Shaping an antibody against a Spo0A C-terminal domain protein

Our target is the sporulation initiation factor Spo0A C-terminal domain-containing protein from Evtepia sp.: MGDRAEQMLRQWGVPPNYVGYAYLLDAADLFRQGVAPSPQLFETIAQRHGKRGFQVRKGMANVAKYLRTTAMGQAWRREQGRLLSHWDVIFLLWGAVGKGQP

We start from this antibody Fv, with each chain numbered sequentially: VH: EVKLLESGGGLVQPGGSQKLSCAASGFLFFLYSMSWVRQAPGKGLEWIGEINVVDGETNYTPSLKDKFIISRDNAKNTLYLQMSKVRSEDTALYYCAREYMQALHYWGQGTTLTVSS VL: DIVMTQAAFSNPVTLGTSASISCRSSKSVMDKSGINFLYWYLQKPGQSPQLLIYQDLPDLSGVPDRFSSSGSGTDFTLRISRVEAEDVGVYYCAQGFQYPYTFGGGTKLEIK

A model of the two together, with the target as the first chain:
């Protein structure tokens, strides 16, 4: 758990008690295995939790909603001209994990 | 507005050292991994390497890793390229680039390093 | 290293017609979920390169829809419909599948 994904989520200030926190860590595991983000990501993670893909997506969307209230999310809005979405969070996390880190 | 401004180029003698800087503004620098890319006169693009946003791990084009050191200072929003033992073939326009979706999303204007013969 | 190969020149094109630029990689750049880590960059005369297309990923660049990229694995094509004068420049394909990241040699698009 000392991996890049958890370190990054903590640096962003994502509360660990959000269900989306765990889903994002699962996403990072897939990224380390060389899987790029796609809509299939949600169903893949959902199967691990006995959930449906839309529940996983919603969990991640709630993380993005929380982050919009932080300095990170406000700066994102200013920089990009739009609100931080769950896809933005996913892509930022994917970039942080990088290529195939053990 | 995202801006990347490279500096520190100029004329350097063979065997010399040089440090290039890339000043970032208009975005949260600490969210992004960063790359350096160079372009020799009349030639194509060559990826030099990157530095990871989280732990500062660097990855280089293998033929360049003994000559170049990439570093960053998040407090100053600045990316660096330290070059050593430069040769005439290192003459190029050097760009920094911000990574997003594992692509080089935004590029600076570049700074020219000229290694005199 | 994955070698990306492009012809140095395309045939000159008439404004308003279509152009195609080919790119071949020496190894597959497709991940196990079917996503190709293939990118196109445009360098206009006197300018820095700019990201043009992420082939299989969401388009964050805002590029006009007359640009499209297709292909899979090792063979890719950038298609430019209704070529305009501002499309002049050098088009680089690139892979982000494995280190080191590599570019093709660039294909120069010229207008008749």
């Amino acid at each position: 758990m000392g991996d890049r994904a958890e370190q990054m989520l903590r640096q962003w200030g994502v509360p660990p008690n959000y269900v989306g926190y765990a889903y994002l860590l699962d996403a990072a595991d897939l990224f380390r295995q060389g899987v790029a983000p796609s809509p299939q990501l949600f169903e893949t993670i959902a199967q691990r939790h006995g959930k449906r893909g839309f529940q996983v997506r919603k969990g991640m969307a709630n993380v993005a909603k929380y982050l919009r209230t932080t300095a990170m999310g406000q700066a994102w809005r200013r920089e990009q001209g739009r609100l931080l979405s769950h896809w933005d969070v996913i892509f930022l996390l994917w970039g942080a994990v990088g290529k195939g880190q053990p | 507005e995202v801006k990347l401004l490279e500096s520190g180029g100029g004329l350097v003698q063979p065997g010399g050292s040089q440090k290039l800087s890339c000043a970032a503004s208009g975005f949260l620098f600490f969210l992004y991994s960063m790359s350096w890319v160079r372009q020799a006169p009349g030639k194509g693009l060559e990826w030099i390497g990157e530095i990871n946003v989280v732990d500062g791990e660097t990855n280089y084009t293998p033929s360049l890793k003994d000559k170049f050191i990439i570093s960053r200072d998040n407090a100053k929003n600045t990316l660096y390229l330290q070059m050593s033992k430069v040769r005439s073939e290192d003459t190029a326009l050097y760009y920094c680039a911000r990574e997003y979706m594992q692509a080089l999303h935004y590029w600076g204007q570049g700074t020219t390093l000229t290694v005199s013969s | 290293d994955i070698v990306m190969t492009q012809a140095a020149f395309s045939n000159p094109v008439t404004l308003g017609t279509s152009a195609s630029i080919s790119c071949r990689s020496s190894k597959s750049v497709m991940d196990k979920s079917g996503i190709n880590f293939l990118y196109w960059y445009l360098q206009k005369p006197g300018q820095s390169p700019q990201l043009l297309i992420y082939q299989d990923l969401p388009d964050l660049s805002g590029v006009p829809d007359r640009f499209s990229s297709s292909g899979s694995g090792t063979d890719f094509t950038l298609r430019i419909s209704r070529v305009e004068a501002e499309d002049v420049g050098v088009y680089y394909c690139a892979q982000g599948f494995q280190y080191p990241y590599t570019f093709g040699g660039g294909t120069k698009l010229e207008i008749k």

All the structures and binding effects here are computed predictions, not measurements.

We begin with heavy-chain p.Met101Ile, where the methionine rests against target Phe91. With the starting design as our current lead, the swap sharply lowers predicted affinity. Isoleucine meets target Trp94 instead, and neighboring heavy-chain Gln102 loses its hold on that tryptophan. A long, flexible, nonpolar side chain probably fits here better than a branched one.

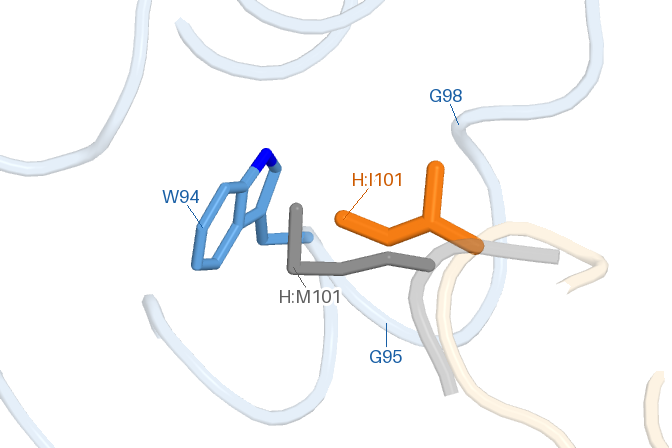
Heavy-chain p.Met101Ile near target Trp94, Gly95 and Gly98, with the old side chain gray and overlaid on the new pose, the new one orange and target residues blue. Dashes in these pictures mark polar contacts in a single prediction; the text follows the consensus of the predictions, so the two can differ.

Next come light-chain p.Asp31Ala and p.Ile35Val. The aspartate hydrogen-bonds to the backbone of target Ala36, and the isoleucine leans on the same residue. Modeled together, they appear to impair binding severely. No reliable pose emerges. Trimming both may loosen the grip on this target loop, though we cannot separate their effects.

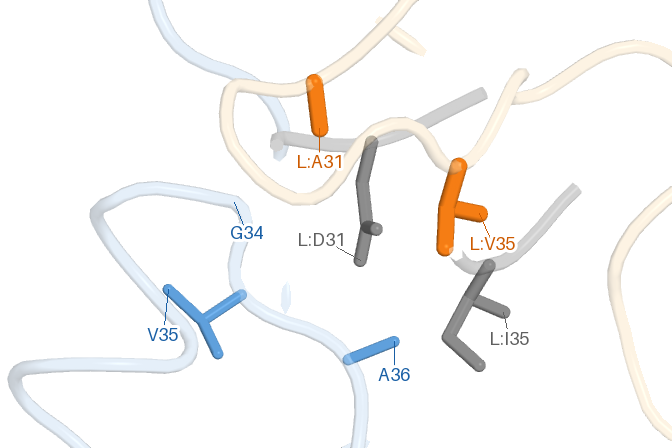
Light-chain p.Asp31Ala and p.Ile35Val beside target Gly34, Val35 and Ala36.

Light-chain p.Phe97Ser replaces a ring that only grazes target Lys99. This variant is predicted to bind about as well as the current lead. Serine makes no lasting contact, so the ring was probably contributing little.

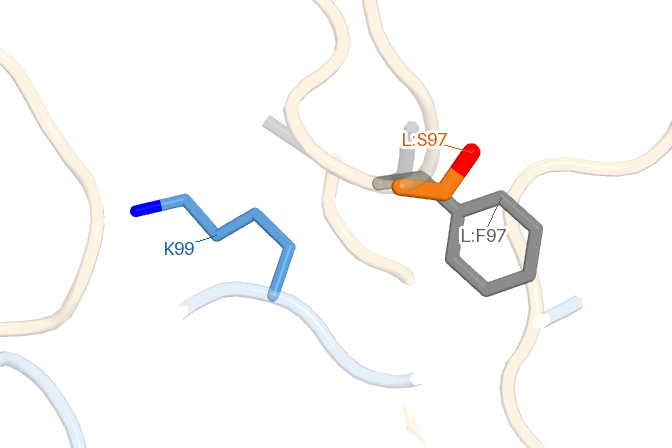
Light-chain p.Phe97Ser beside target Lys99.

Light-chain p.Tyr99Phe takes the hydroxyl off a ring lying against target Lys99. Predicted affinity falls far below the current lead's. The ring keeps its contact, but heavy-chain Asn52 and Gln102 lose hydrogen bonds to target Arg4 and Trp94. The local contacts don't explain so large a drop.

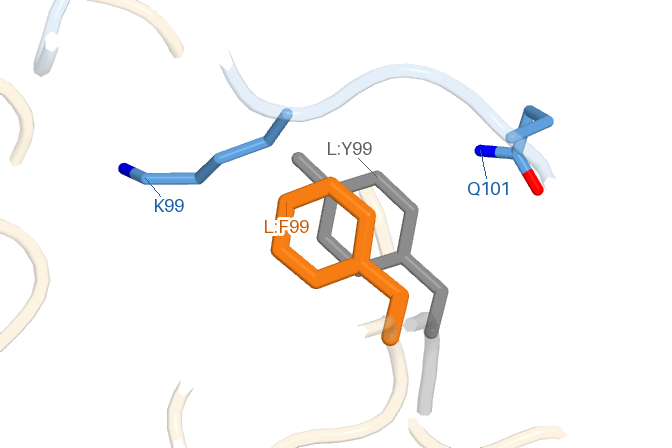
Light-chain p.Tyr99Phe near target Lys99 and Gln101.

Now take heavy-chain p.Phe27Trp, where the phenylalanine brushes target Glu79. In the model, it appears to damage binding badly. The complex has no dependable pose, so we can only guess that the larger ring disturbs its own loop.

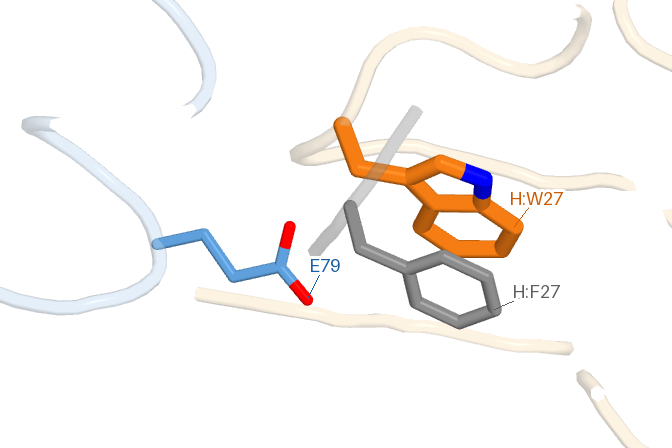
Heavy-chain p.Phe27Trp with target Glu79.

This round combines heavy-chain p.Tyr100His with light-chain p.Phe37Gln and p.Tyr101Trp. Heavy-chain Tyr100 hydrogen-bonds to target Asp88 and covers Phe91 and Leu92. Light-chain Phe37 touches target Ala36 and Trp94, and Tyr101 touches Lys99. The variant is a roughly equivalent binder in the prediction. Yet none of the new residues holds a steady contact, so the contacts leave this tolerance unexplained.

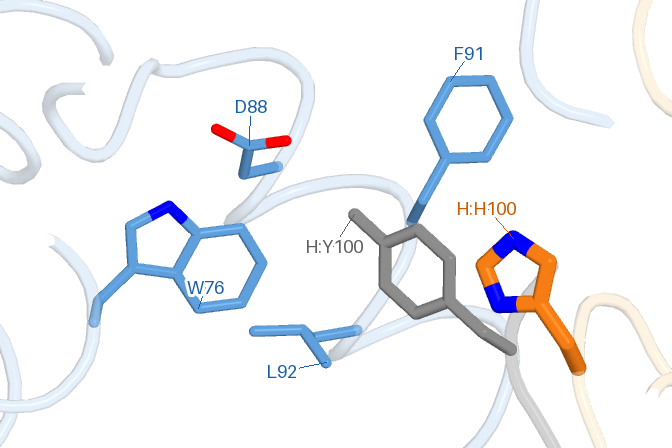
Heavy-chain p.Tyr100His near target Trp76, Asp88, Phe91 and Leu92.

Heavy-chain p.Glu57Ala and p.Met101Gln replace a salt bridge partner of target Arg4 and the methionine against target Phe91. Relative to the current lead, they lower predicted affinity. Alanine only skims Arg4, and glutamine skims Trp94. The lost charge pair, or a polar amide on an aromatic patch, could be responsible.

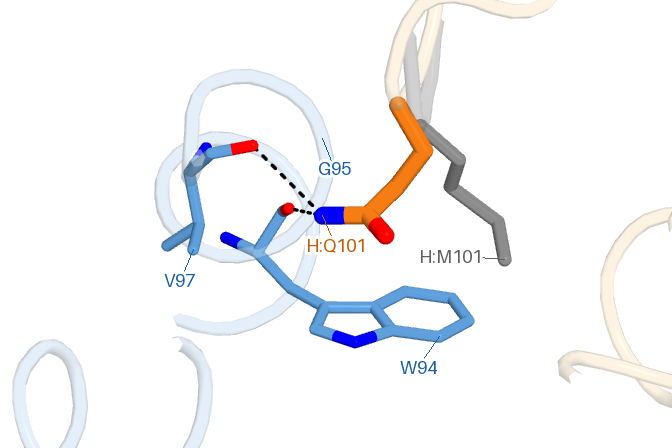
Heavy-chain p.Met101Gln near target Trp94, Gly95 and Val97, with the old binder overlaid on the new pose.

We move to heavy-chain p.Ser33Pro and p.Val53Pro, with light-chain p.Leu57Tyr. The serine grazes target Gly95, the valine touches Met8 and Ala96, and the leucine touches Trp94. The modeled combination appears to enhance binding, and becomes the current lead. Pro33 settles against Gly95, and Pro53 keeps Ala96. Tyr57 spans Phe91 and Trp94 and hydrogen-bonds to the backbone of target Pro37. Stiffer loops and broader aromatic contact may both help, but no swap is tested alone.

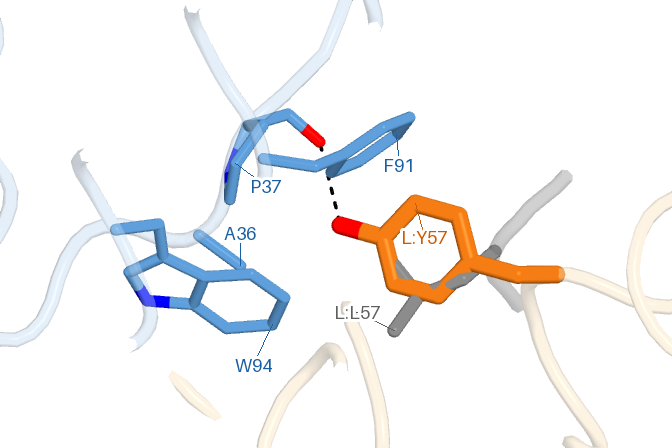
Light-chain p.Leu57Tyr among target Ala36, Pro37, Phe91 and Trp94.

On that background come heavy-chain p.Tyr32Glu and light-chain p.Phe97Leu, whose old rings rest on target Leu92 and brush Lys99, respectively. This variant is predicted to be a much weaker binder. Glu32 still reaches Leu92 but sits near negatively charged target Glu79, while Leu97 has no stable contact. Since position 97 tolerated serine, the buried or repelled charge is the likelier cause.

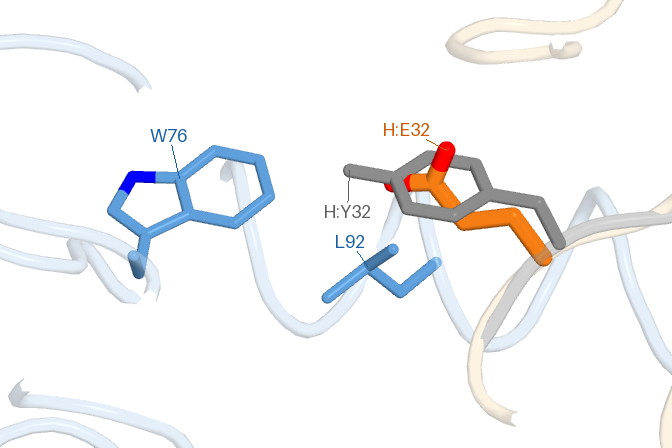
Heavy-chain p.Tyr32Glu near target Trp76 and Leu92.

Next are heavy-chain p.Phe27Tyr and light-chain p.Ile35Ala. The phenylalanine now lies against target Glu79, and the isoleucine against Ala36. Against the current lead, predicted affinity drops steeply. Both contacts become glancing, and heavy-chain Tyr100 leaves target Leu92. Both positions featured in earlier losses, so either may need its original shape.

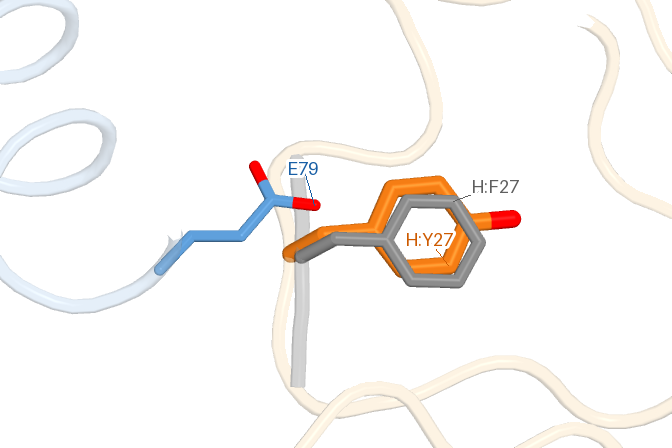
Heavy-chain p.Phe27Tyr beside target Glu79.

Light-chain p.Phe37Leu changes the ring touching target Ala36 and Trp94. As modeled, it appears to strengthen binding, and we carry it forward. Leucine keeps Trp94 and gives up Ala36. Perhaps a smaller hydrophobic group sits more comfortably beside the tryptophan, though the contacts show no clear gain.

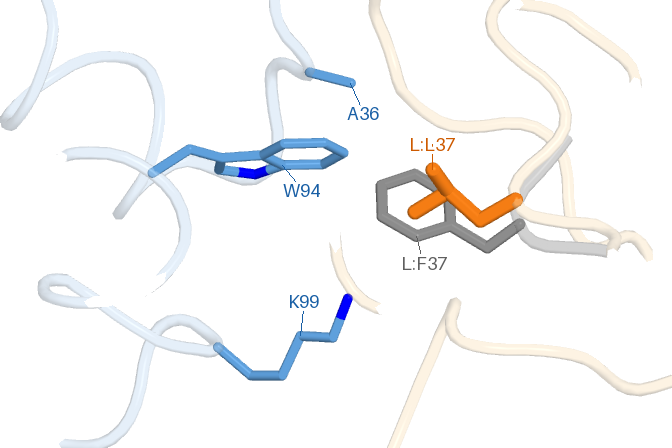
Light-chain p.Phe37Leu near target Ala36, Trp94 and Lys99.

Heavy-chain p.Asn52Trp replaces a residue that touches target Arg4 and hydrogen-bonds to the backbone of Ala96. The variant is a far weaker predicted binder than the current lead. Tryptophan reaches Arg4, Ala96, Val97 and Lys99, but the hydrogen bond goes, and heavy-chain Leu31 and Val54 lose contact with target Leu92 and Arg4. Its bulk probably displaces a well-fitted surface.

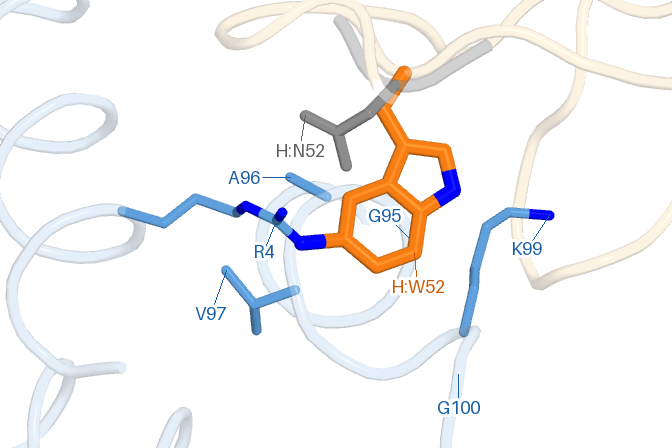
Heavy-chain p.Asn52Trp among target Arg4, Gly95, Ala96, Val97, Lys99 and Gly100.

Heavy-chain p.His105Asp alters a residue with no regular target contact. Predicted affinity stays near the current lead's. Aspartate makes none either, presumably because it lies too far away.

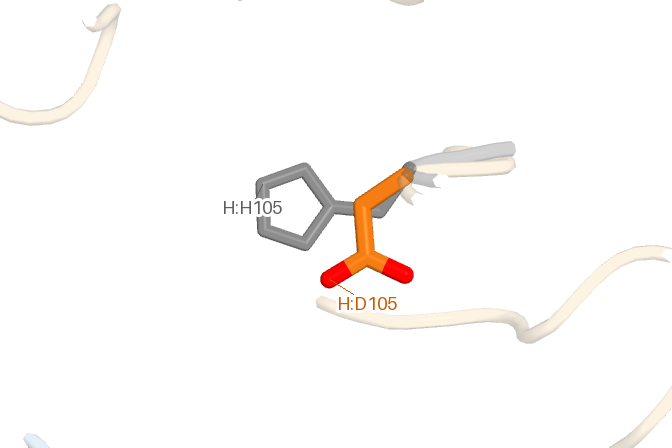
Heavy-chain p.His105Asp, with no target residue close enough to draw.

Light-chain p.Tyr57Met and p.Tyr99Leu replace the tyrosine serving target Pro37, Phe91 and Trp94, and the one against Lys99. The modeled pair appears to leave binding essentially unaffected. Methionine keeps both aromatic contacts without the hydrogen bond. Leucine only brushes Lys99, which gains a salt bridge to heavy-chain Glu50, while heavy-chain Arg98 loses one to target Glu79. These changes may cancel.

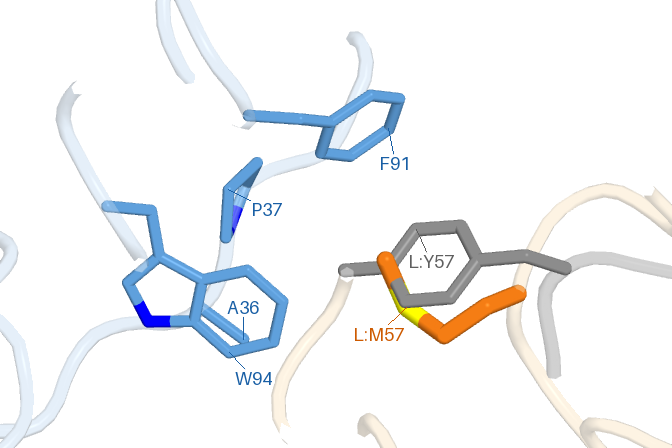
Light-chain p.Tyr57Met among target Ala36, Pro37, Phe91 and Trp94.

Light-chain p.Phe97Tyr and p.Tyr99Arg both concern target Lys99, which the phenylalanine grazes and the tyrosine lies against. The variant is expected to bind much like the current lead. Tyr97 touches Lys99 and hydrogen-bonds to it through its own backbone, while light-chain Gly96 loses such a bond. Arg99 just skims target Gly98 and Lys99. It looks like an even trade.

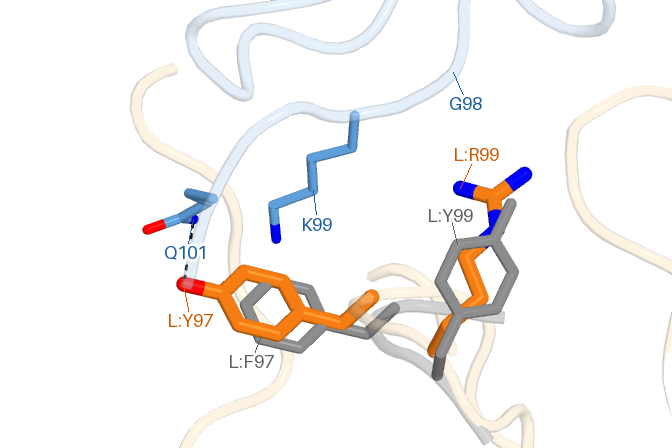
Light-chain p.Phe97Tyr and p.Tyr99Arg near target Gly98, Lys99 and Gln101.

Consider heavy-chain p.Gly26Ser and p.Glu57Arg. The glycine brushes target Glu79, and the glutamate forms a salt bridge with Arg4. Together they keep predicted affinity around baseline. Serine's contact stays faint, and arginine puts a positive charge near Arg4. The bridge seems dispensable, perhaps because heavy-chain Asp55 also pairs with Arg4.

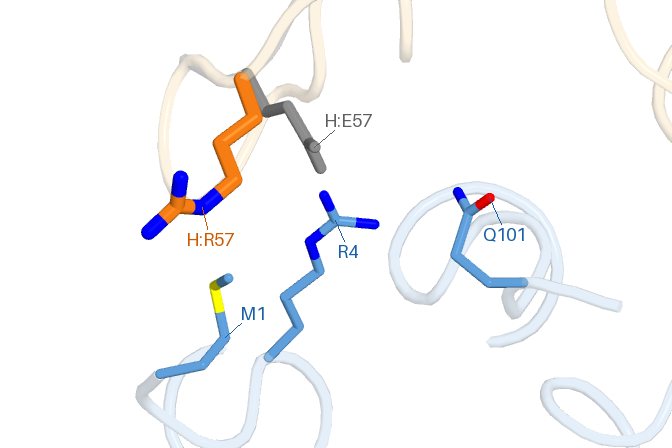
Heavy-chain p.Glu57Arg near target Met1, Arg4 and Gln101.

Heavy-chain p.Phe30Tyr and p.Gln102Phe replace a ring grazing target Met8 and Trp12 and an amide lying against Trp94. Modeled together, they appear to improve binding, giving a new current lead. Tyr30 meets target Gln11, while Phe102 spreads across Trp94, Gly95, Gly98 and Lys99. Glycines leave room for a flat ring to approach the backbone, which may help, although the swaps share the credit.

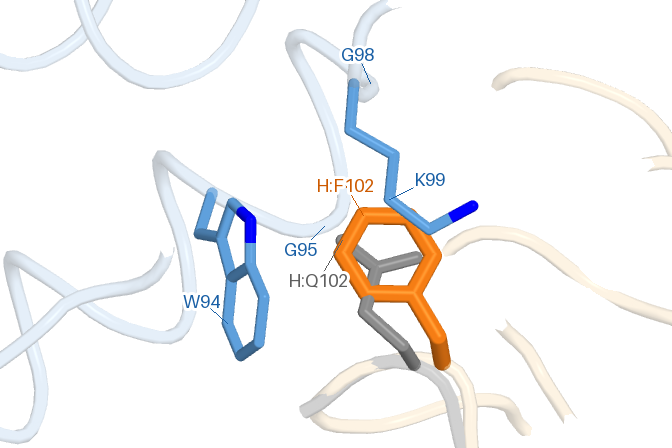
Heavy-chain p.Gln102Phe against target Trp94, Gly95, Gly98 and Lys99.

That is our best design, predicted to bind far better than the start. It carries heavy-chain p.Phe30Tyr, p.Ser33Pro, p.Val53Pro and p.Gln102Phe, with light-chain p.Phe37Leu and p.Leu57Tyr.

Here is its sequence: VH: EVKLLESGGGLVQPGGSQKLSCAASGFLFYLYPMSWVRQAPGKGLEWIGEINPVDGETNYTPSLKDKFIISRDNAKNTLYLQMSKVRSEDTALYYCAREYMFALHYWGQGTTLTVSS VL: DIVMTQAAFSNPVTLGTSASISCRSSKSVMDKSGINLLYWYLQKPGQSPQLLIYQDYPDLSGVPDRFSSSGSGTDFTLRISRVEAEDVGVYYCAQGFQYPYTFGGGTKLEIK

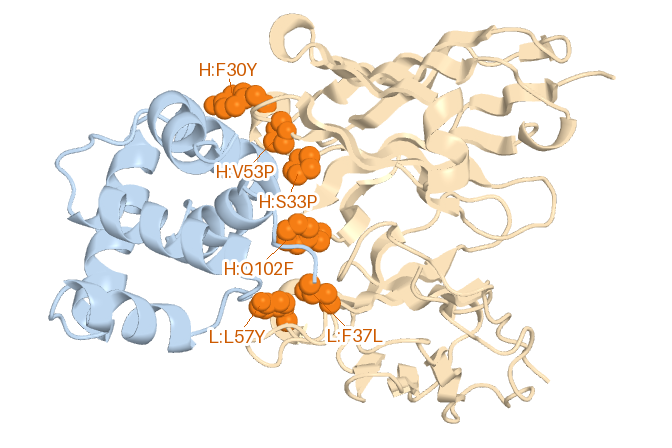
The final complex, with the target pale blue, the binder pale orange and side chains that differ from the start as orange spheres.

So what does this target want? The predictions favor nonpolar cover over its helix from Phe91 to Gly98. The heavy chain supplies Tyr32, Met101 and Phe102, with compact prolines at 33 and 53. The light chain supplies leucine at 37 and a sizable side chain, tyrosine or perhaps methionine, at 57. Around that core, they favor small, polar heavy-chain Asn52 at the backbone of target Ala96, and light-chain Asp31 and Ile35 at Ala36. Heavy-chain Asp55 keeps its salt bridge to target Arg4, while heavy-chain 57 and 105 and light-chain 97 look more forgiving.

The predictions argue against tryptophan at heavy-chain 27 or 52, isoleucine at heavy-chain 101 and phenylalanine at light-chain 99. Less certainly, since the swaps came in pairs, they discourage an acid at heavy-chain 32 and trimming the light-chain residues that hold target Ala36.